# Redesigning an antibody Fv against a Pseudoalteromonas N-acetyltransferase

Target N-acetyltransferase: MNLLTSDRFKLRYLEAADASAKYLNWLNSGVSEFILNKPESNSGLVAYIEEQLADKDVYFYGIFTLDCDEHIGNIKFIIKGKSRDCVEMGILIGEKAWHGKGVAKEVIECFARHAKQQLGITKMQLGVDSANTAAVSAYYKIGFKVVDDGRNDGGLTMLWEF

Starting Fv, numbered sequentially along each chain: VH: EVQLVESGGGLVQPGGSLRLSCAASGFTFDDYDMHWVRQAPGKGLEWVASIRVYNGKTYYADSVKGRFTISADTSKNTAYLQMNSLRAEDTAVYYCARTRRGTGYFGYDRDYWGQGTLVTVSS VL: DIQMTQSPSSLSASVGDRVTITCRASQSIYNQLAWYQQKPGKAPKLLIYSASRLDSGVPSRFSGSRSGTDFTLTISSLQPEDFATYYCQQKRSNPRTFGQGTKVEIK

Every structure and outcome here comes from computer prediction, and nothing has been measured in a lab.

## Heavy-chain Gly104Met + light-chain Tyr30Lys

Does predicted binding get worse or better with this variant?

Result: Worse, most likely, so the starting Fv remains the working design.

Gly104, in CDR-H3, makes a backbone hydrogen bond with target Leu36, while Tyr30, in CDR-L1, grazes target Lys38. The variant has no reliable pose. Methionine may crowd the close backbone approach, or lysine may repel Lys38.

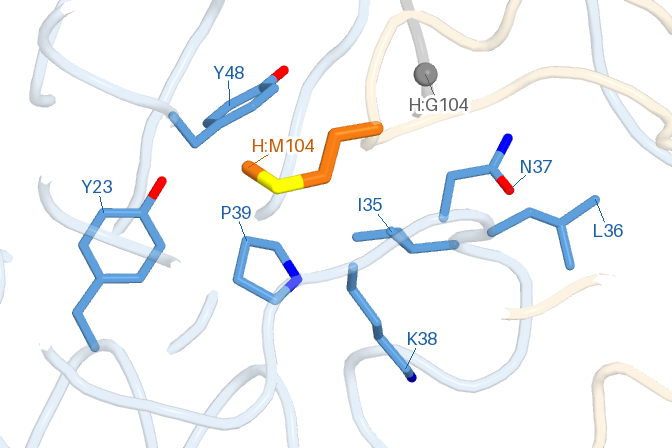
Heavy-chain Gly104Met near target Leu36, Asn37 and Tyr48, with the old side chain gray, the new one orange and target residues blue. These views use one predicted model apiece and draw its polar contacts as dashes; the text follows the consensus of the predictions, so the two can differ.

## Light-chain Asn31Thr + Arg92Gly

Which bin fits the prediction: stronger binder, weaker binder or no change?

Result: No real change, and neither swap is kept.

Neither Asn31 (CDR-L1) nor Arg92 (CDR-L3) holds a steady target contact, and Gly92 makes none. Thr31 hydrogen-bonds to the backbone of target Leu36. The pose shifts, adding contacts with target Asp57, Lys38 and Lys80, yet these bring no apparent benefit.

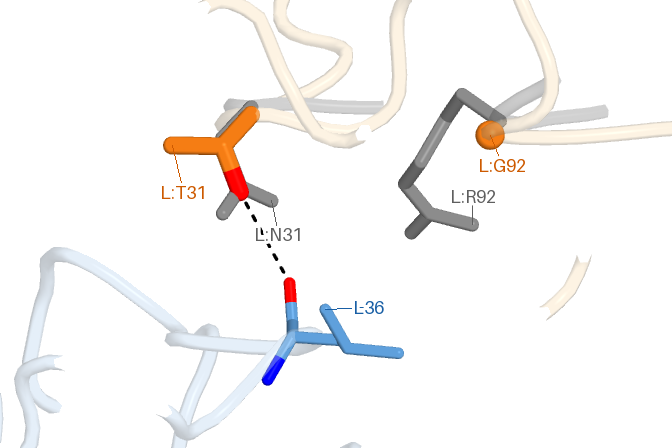
Light-chain Asn31Thr + Arg92Gly with target Leu36, the old binder overlaid on the new pose.

## Heavy-chain Arg110Lys

How would this swap change modelled engagement with the target?

Result: It leaves engagement about the same, and Arg110 stays.

This CDR-H3 arginine lies against target Asp153 and forms a salt bridge with it. Lysine keeps the positive charge, which may be enough, but its pose is too uncertain to confirm a bridge.

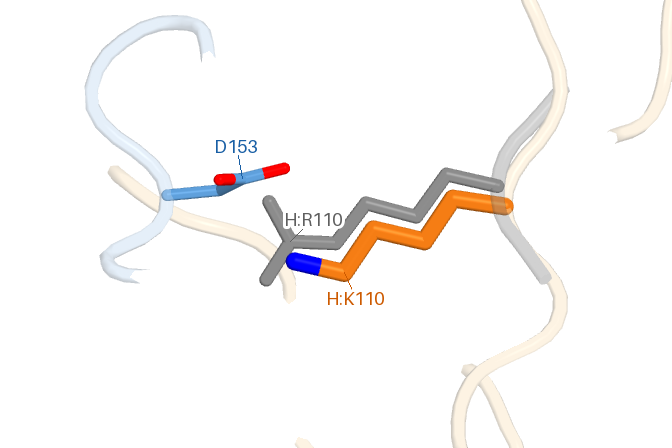
Heavy-chain Arg110Lys beside target Asp153, the variant overlaid on the earlier pose.

## Heavy-chain Gly56Asp + Phe106Tyr

Is binding expected to be tighter or looser?

Result: Tighter, and this becomes the working design.

Gly56, in CDR-H2, has no steady contact, whereas aspartate forms a salt bridge with target Lys82. In CDR-H3, Phe106 rests on target Gly127 and Val128, and tyrosine retains the Gly127 contact. As the pose shifts, heavy-chain Tyr54 gains a hydrogen bond to target Asp57, and heavy-chain Asp31 loses its bridge to target Lys80. The new charge pair plausibly helps, though both swaps arrive together.

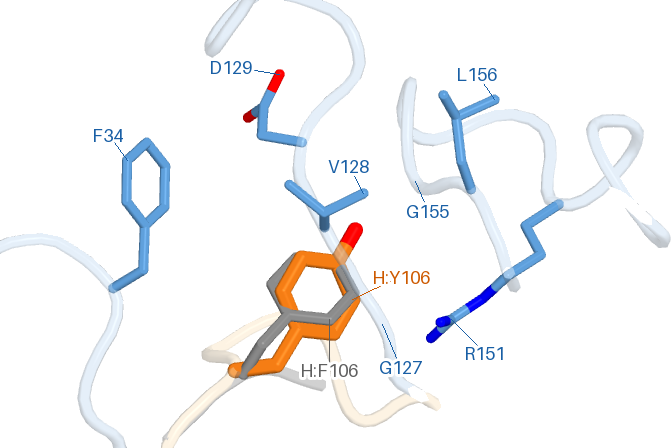
Heavy-chain Phe106Tyr near target Phe34, Gly127, Val128 and Asp129.

## Heavy-chain Arg101Tyr + light-chain Asn31Ile

Which is predicted to bind more strongly, this variant or the working design?

Result: The variant appears stronger, and both swaps carry forward.

In CDR-H3, tyrosine gives up arginine's salt bridge to target Asp55. It keeps the packing on target Ile78 and the backbone hydrogen bond to Lys80, and now also lies against Lys80. Ile31 loses asparagine's hydrogen bond to the target's Ile35 backbone but still touches Leu36.

Elsewhere, contacts with target Phe34, Leu36 and Glu40 appear, while heavy-chain Arg100 and Tyr108 lose their links to target Glu88 and Asp129. Less polar side chains may suit Ile78 and Leu36, but neither swap can be credited alone.

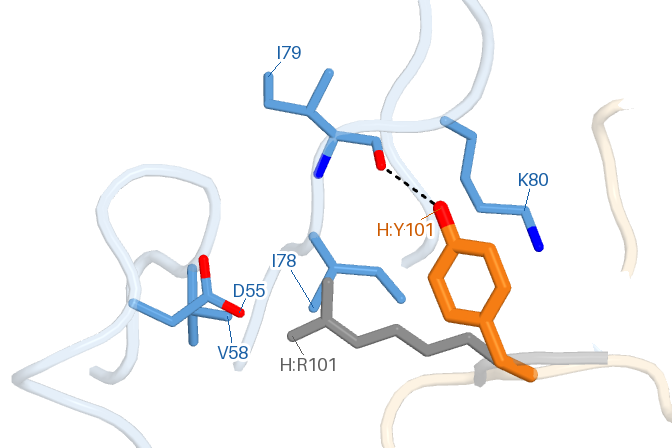
Heavy-chain Arg101Tyr near target Asp55, Ile78 and Lys80.

## Heavy-chain Asp30Thr + Thr103Lys

What happens to predicted binding?

Result: It erodes sharply, and both swaps are dropped.

Asp30, in CDR-H1, only brushes target Gly81 and Lys82. Thr103, in CDR-H3, nestles against the target's strands at Lys76, Ile78, Glu88, Met89 and Gly90, with backbone hydrogen bonds to Lys76 and Glu88. No dependable pose emerges for the variant. A long, charged lysine in that snug site is the likelier culprit, though it is not tested alone.

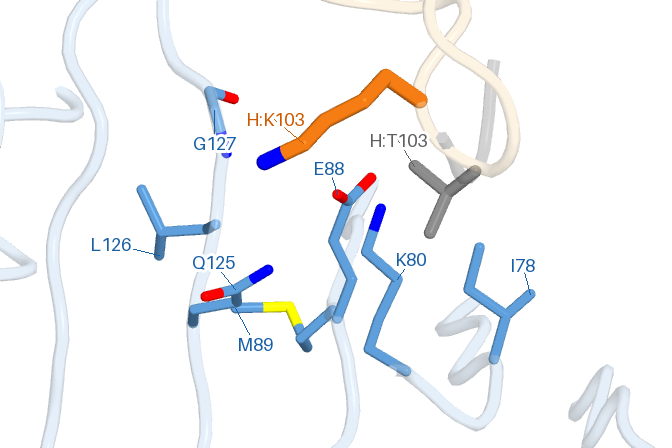
Heavy-chain Thr103Lys near target Ile78, Glu88 and Met89, the variant overlaid on the earlier pose.

## Heavy-chain Tyr54Trp

Does this swap make modelled binding worse or better?

Result: Most likely neither, so Tyr54 stays.

This CDR-H2 tyrosine hydrogen-bonds to target Asp57 and touches Gly81. Tryptophan instead bonds to the target's Ile79 backbone and lies against Lys80 and Gly81. One set of aromatic contacts seems to compensate for the other.

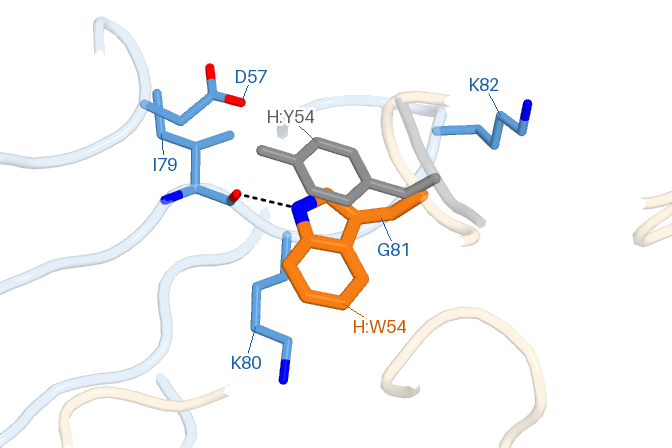
Heavy-chain Tyr54Trp near target Asp57, Ile79, Lys80 and Gly81.

## Heavy-chain Gly104Ser + Tyr108Asn

Would you expect a stronger binder, a weaker binder or no change?

Result: A weaker binder is predicted, and the pair is set aside.

Serine keeps glycine's backbone bond to target Leu36, touches Asn37 and hydrogen-bonds to Tyr48. Further along CDR-H3, Asn108 trades tyrosine's packing on target Asp153 for a backbone hydrogen bond with Arg151. Heavy-chain Arg110 now sits near that same positive residue, and contacts from heavy-chain Tyr106 to target Phe34 and heavy-chain Asp109 to target Leu36 disappear. Repulsion and lost packing may outweigh the added bonds.

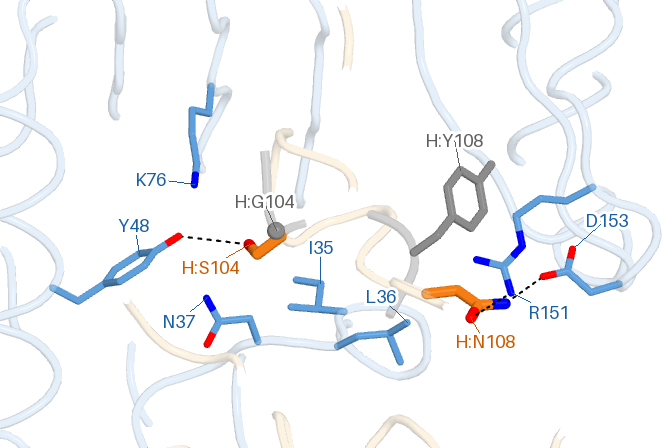
Heavy-chain Gly104Ser + Tyr108Asn with target Leu36, Tyr48, Arg151 and Asp153.

## Heavy-chain Tyr108His

What would histidine do to predicted engagement?

Result: It leaves engagement essentially unchanged, and Tyr108 remains.

Tyrosine rests on target Asp153, whereas histidine only skims Asp129 and Asp153. The same Phe34 and Leu36 contacts vanish as in the previous variant, so their loss alone probably does not explain that setback.

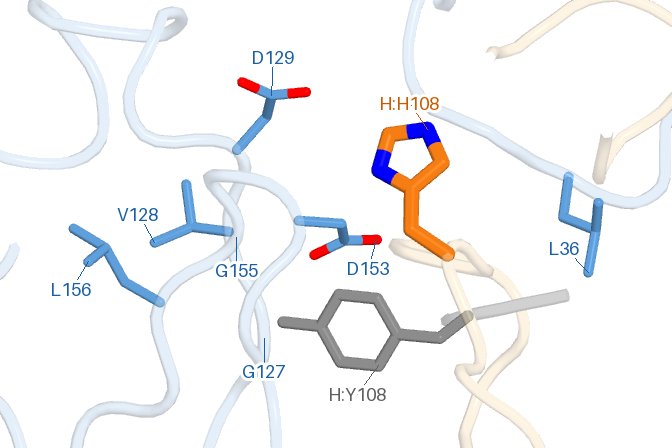
Heavy-chain Tyr108His near target Asp129 and Asp153.

## Heavy-chain Arg100Tyr

Tighter or looser predicted binding after this swap?

Result: Tighter, and Tyr100 joins the working design.

Before the swap, this CDR-H3 arginine hydrogen-bonds to target Thr157 but sits close to the like charge of Lys80. Tyrosine lies against target Glu88 and hydrogen-bonds to both Glu88 and Gln125. A neutral ring with a hydroxyl probably satisfies these polar strand residues while removing the repulsion.

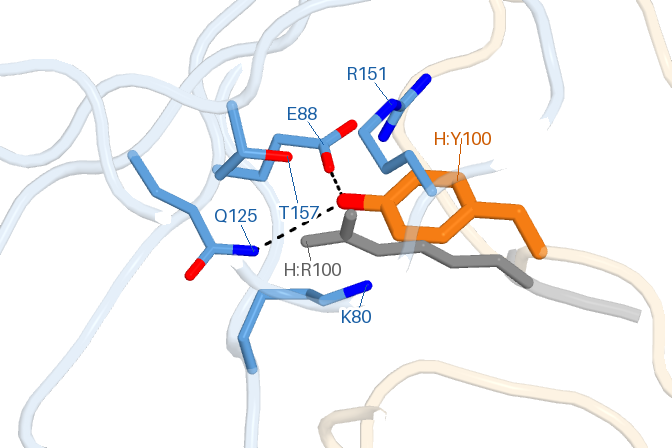
Heavy-chain Arg100Tyr near target Lys80, Glu88, Gln125 and Thr157.

## Heavy-chain Phe27Tyr + light-chain Arg53Phe

Ranked against the working design, which has the stronger modelled binding?

Result: The working design binds more strongly in the prediction and is retained.

At CDR-H1 position 27, either ring only grazes target Asp149 and Gly150. Arg53, in CDR-L2, brushes target Glu33 and Asp129, while phenylalanine makes no steady contact. Light-chain Tyr30 also loses a hydrogen bond to target Lys38. Removing a positive charge near two acids may hurt, but the swaps cannot be separated.

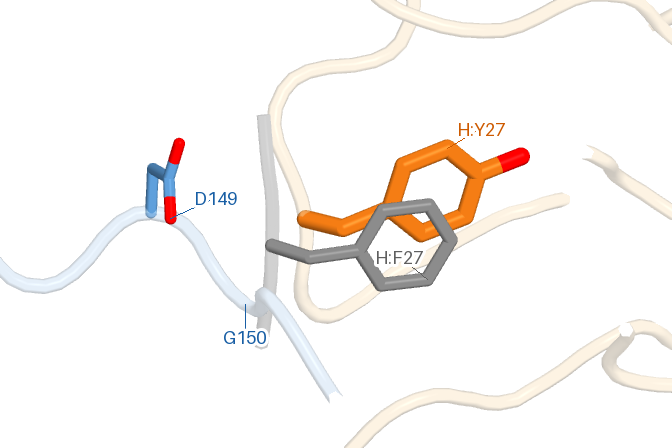
Heavy-chain Phe27Tyr beside target Asp149 and Gly150.

## Heavy-chain Phe27Gln

Briefly, how is binding expected to respond?

Result: Predicted binding erodes, so Phe27 stays.

Glutamine loses the faint contact with target Asp149 and Gly150, and heavy-chain Arg110 loses its hydrogen bond to the target's Asn152 backbone. Since phenylalanine touches so little, it may matter mainly by supporting the binder's loop shape.

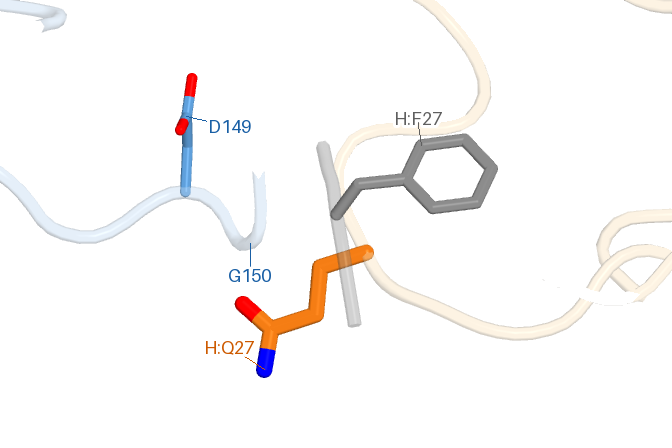
Heavy-chain Phe27Gln beside target Asp149 and Gly150.

## Heavy-chain Asp56Phe

Is predicted binding worse or better with phenylalanine here?

Result: Worse, most likely, and Asp56 is kept.

The salt bridge to target Lys82 disappears, and the ring finds no steady partner. Contacts gained elsewhere with target Leu36, Asn37 and Gly90 do not compensate. This single swap supports the idea that the charge pair matters.

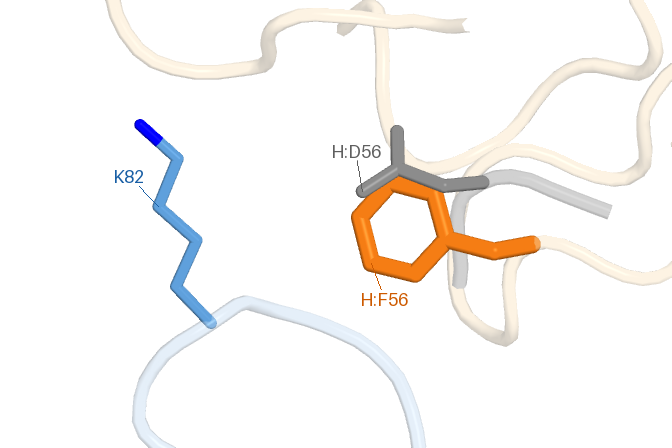
Heavy-chain Asp56Phe beside target Lys82.

## Heavy-chain Arg110Leu

Where does the prediction place this variant: stronger, weaker or unchanged?

Result: Much weaker, so the swap is discarded.

Arginine lies along target Asn152 and Asp153 and hydrogen-bonds to the Asn152 backbone. With leucine, the complex cannot be placed reliably. Because lysine was tolerated earlier, this acidic loop seems to favor a long, positive hydrogen-bond donor.

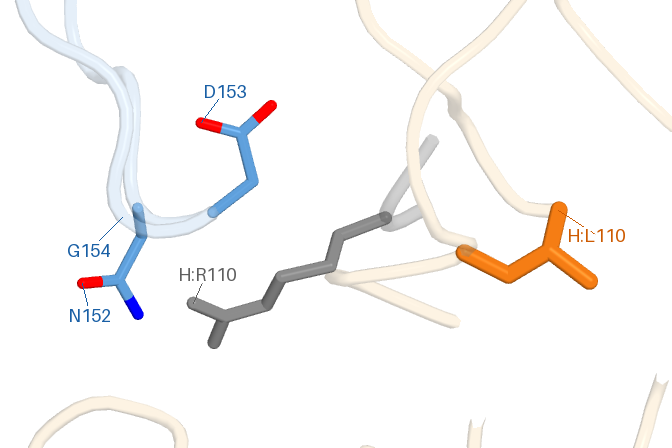
Heavy-chain Arg110Leu near target Asn152, Asp153 and Gly154.

## Heavy-chain Arg98Lys

How does this swap alter computed engagement?

Result: Engagement stays about level, and Arg98 remains.

At the base of CDR-H3, arginine hydrogen-bonds to the target's Gly150 backbone. Lysine makes no steady contact, and light-chain Gln32 stops touching target Asn37. Both contacts appear dispensable here.

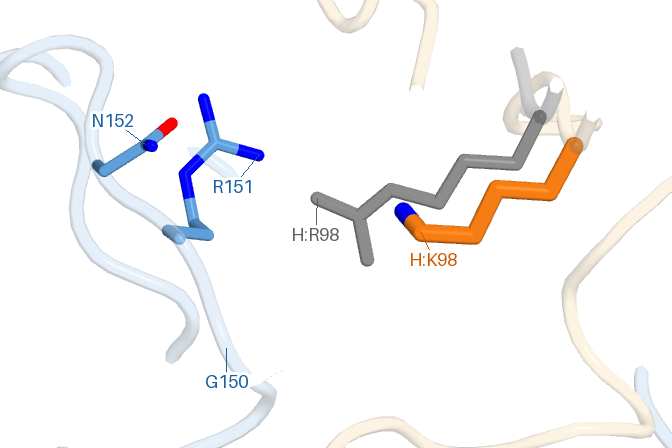
Heavy-chain Arg98Lys near target Gly150, Arg151 and Asn152.

## What this target wants from a binder

The best design carries heavy-chain Gly56Asp + Arg100Tyr + Arg101Tyr + Phe106Tyr and light-chain Asn31Ile. It is predicted to bind far better than the starting Fv, with a confidently modelled interface.

Final Fv: VH: EVQLVESGGGLVQPGGSLRLSCAASGFTFDDYDMHWVRQAPGKGLEWVASIRVYNDKTYYADSVKGRFTISADTSKNTAYLQMNSLRAEDTAVYYCARTYYGTGYYGYDRDYWGQGTLVTVSS VL: DIQMTQSPSSLSASVGDRVTITCRASQSIYIQLAWYQQKPGKAPKLLIYSASRLDSGVPSRFSGSRSGTDFTLTISSLQPEDFATYYCQQKRSNPRTFGQGTKVEIK

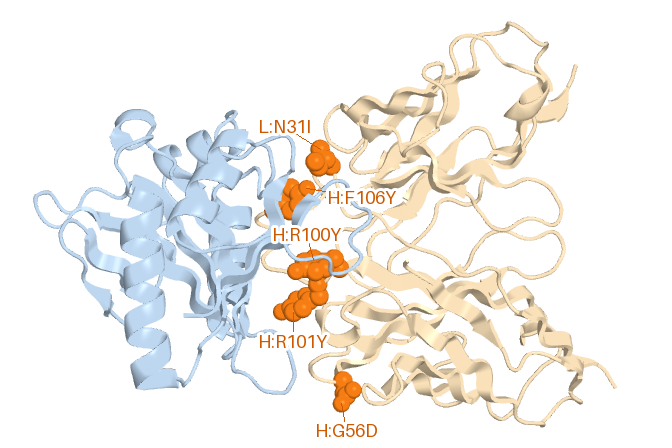
The final complex, with the target pale blue, the binder pale orange and side chains that differ from the start as orange spheres.

The predictions favor a tyrosine-rich CDR-H3 against the target's strands. Heavy-chain Tyr100 bonds to target Glu88 and Gln125, and Tyr101 covers target Ile78. Heavy-chain Tyr105, never varied, packs against target Ile35, Ile91 and Leu92, while Tyr106 covers target Phe34 and Gly127 through Asp129. Between these pairs, small heavy-chain Thr103 and Gly104 make backbone hydrogen bonds and look best left alone, although each was changed only alongside another swap.

At the target's loops, the models favor complementary charges: an acid at heavy-chain 56 facing target Lys82, and a base at heavy-chain 110 near target Asp153. Light-chain CDR-L1 adds contacts along target Leu36 to Lys38 and Glu40. Heavy-chain 54 and 108 each tolerate another aromatic ring, and 98 accepts lysine.

The predictions argue against hydrophobic replacements at heavy-chain 56 and 110, arginine at heavy-chain 100 beside target Lys80, and loss of the ring at heavy-chain 27.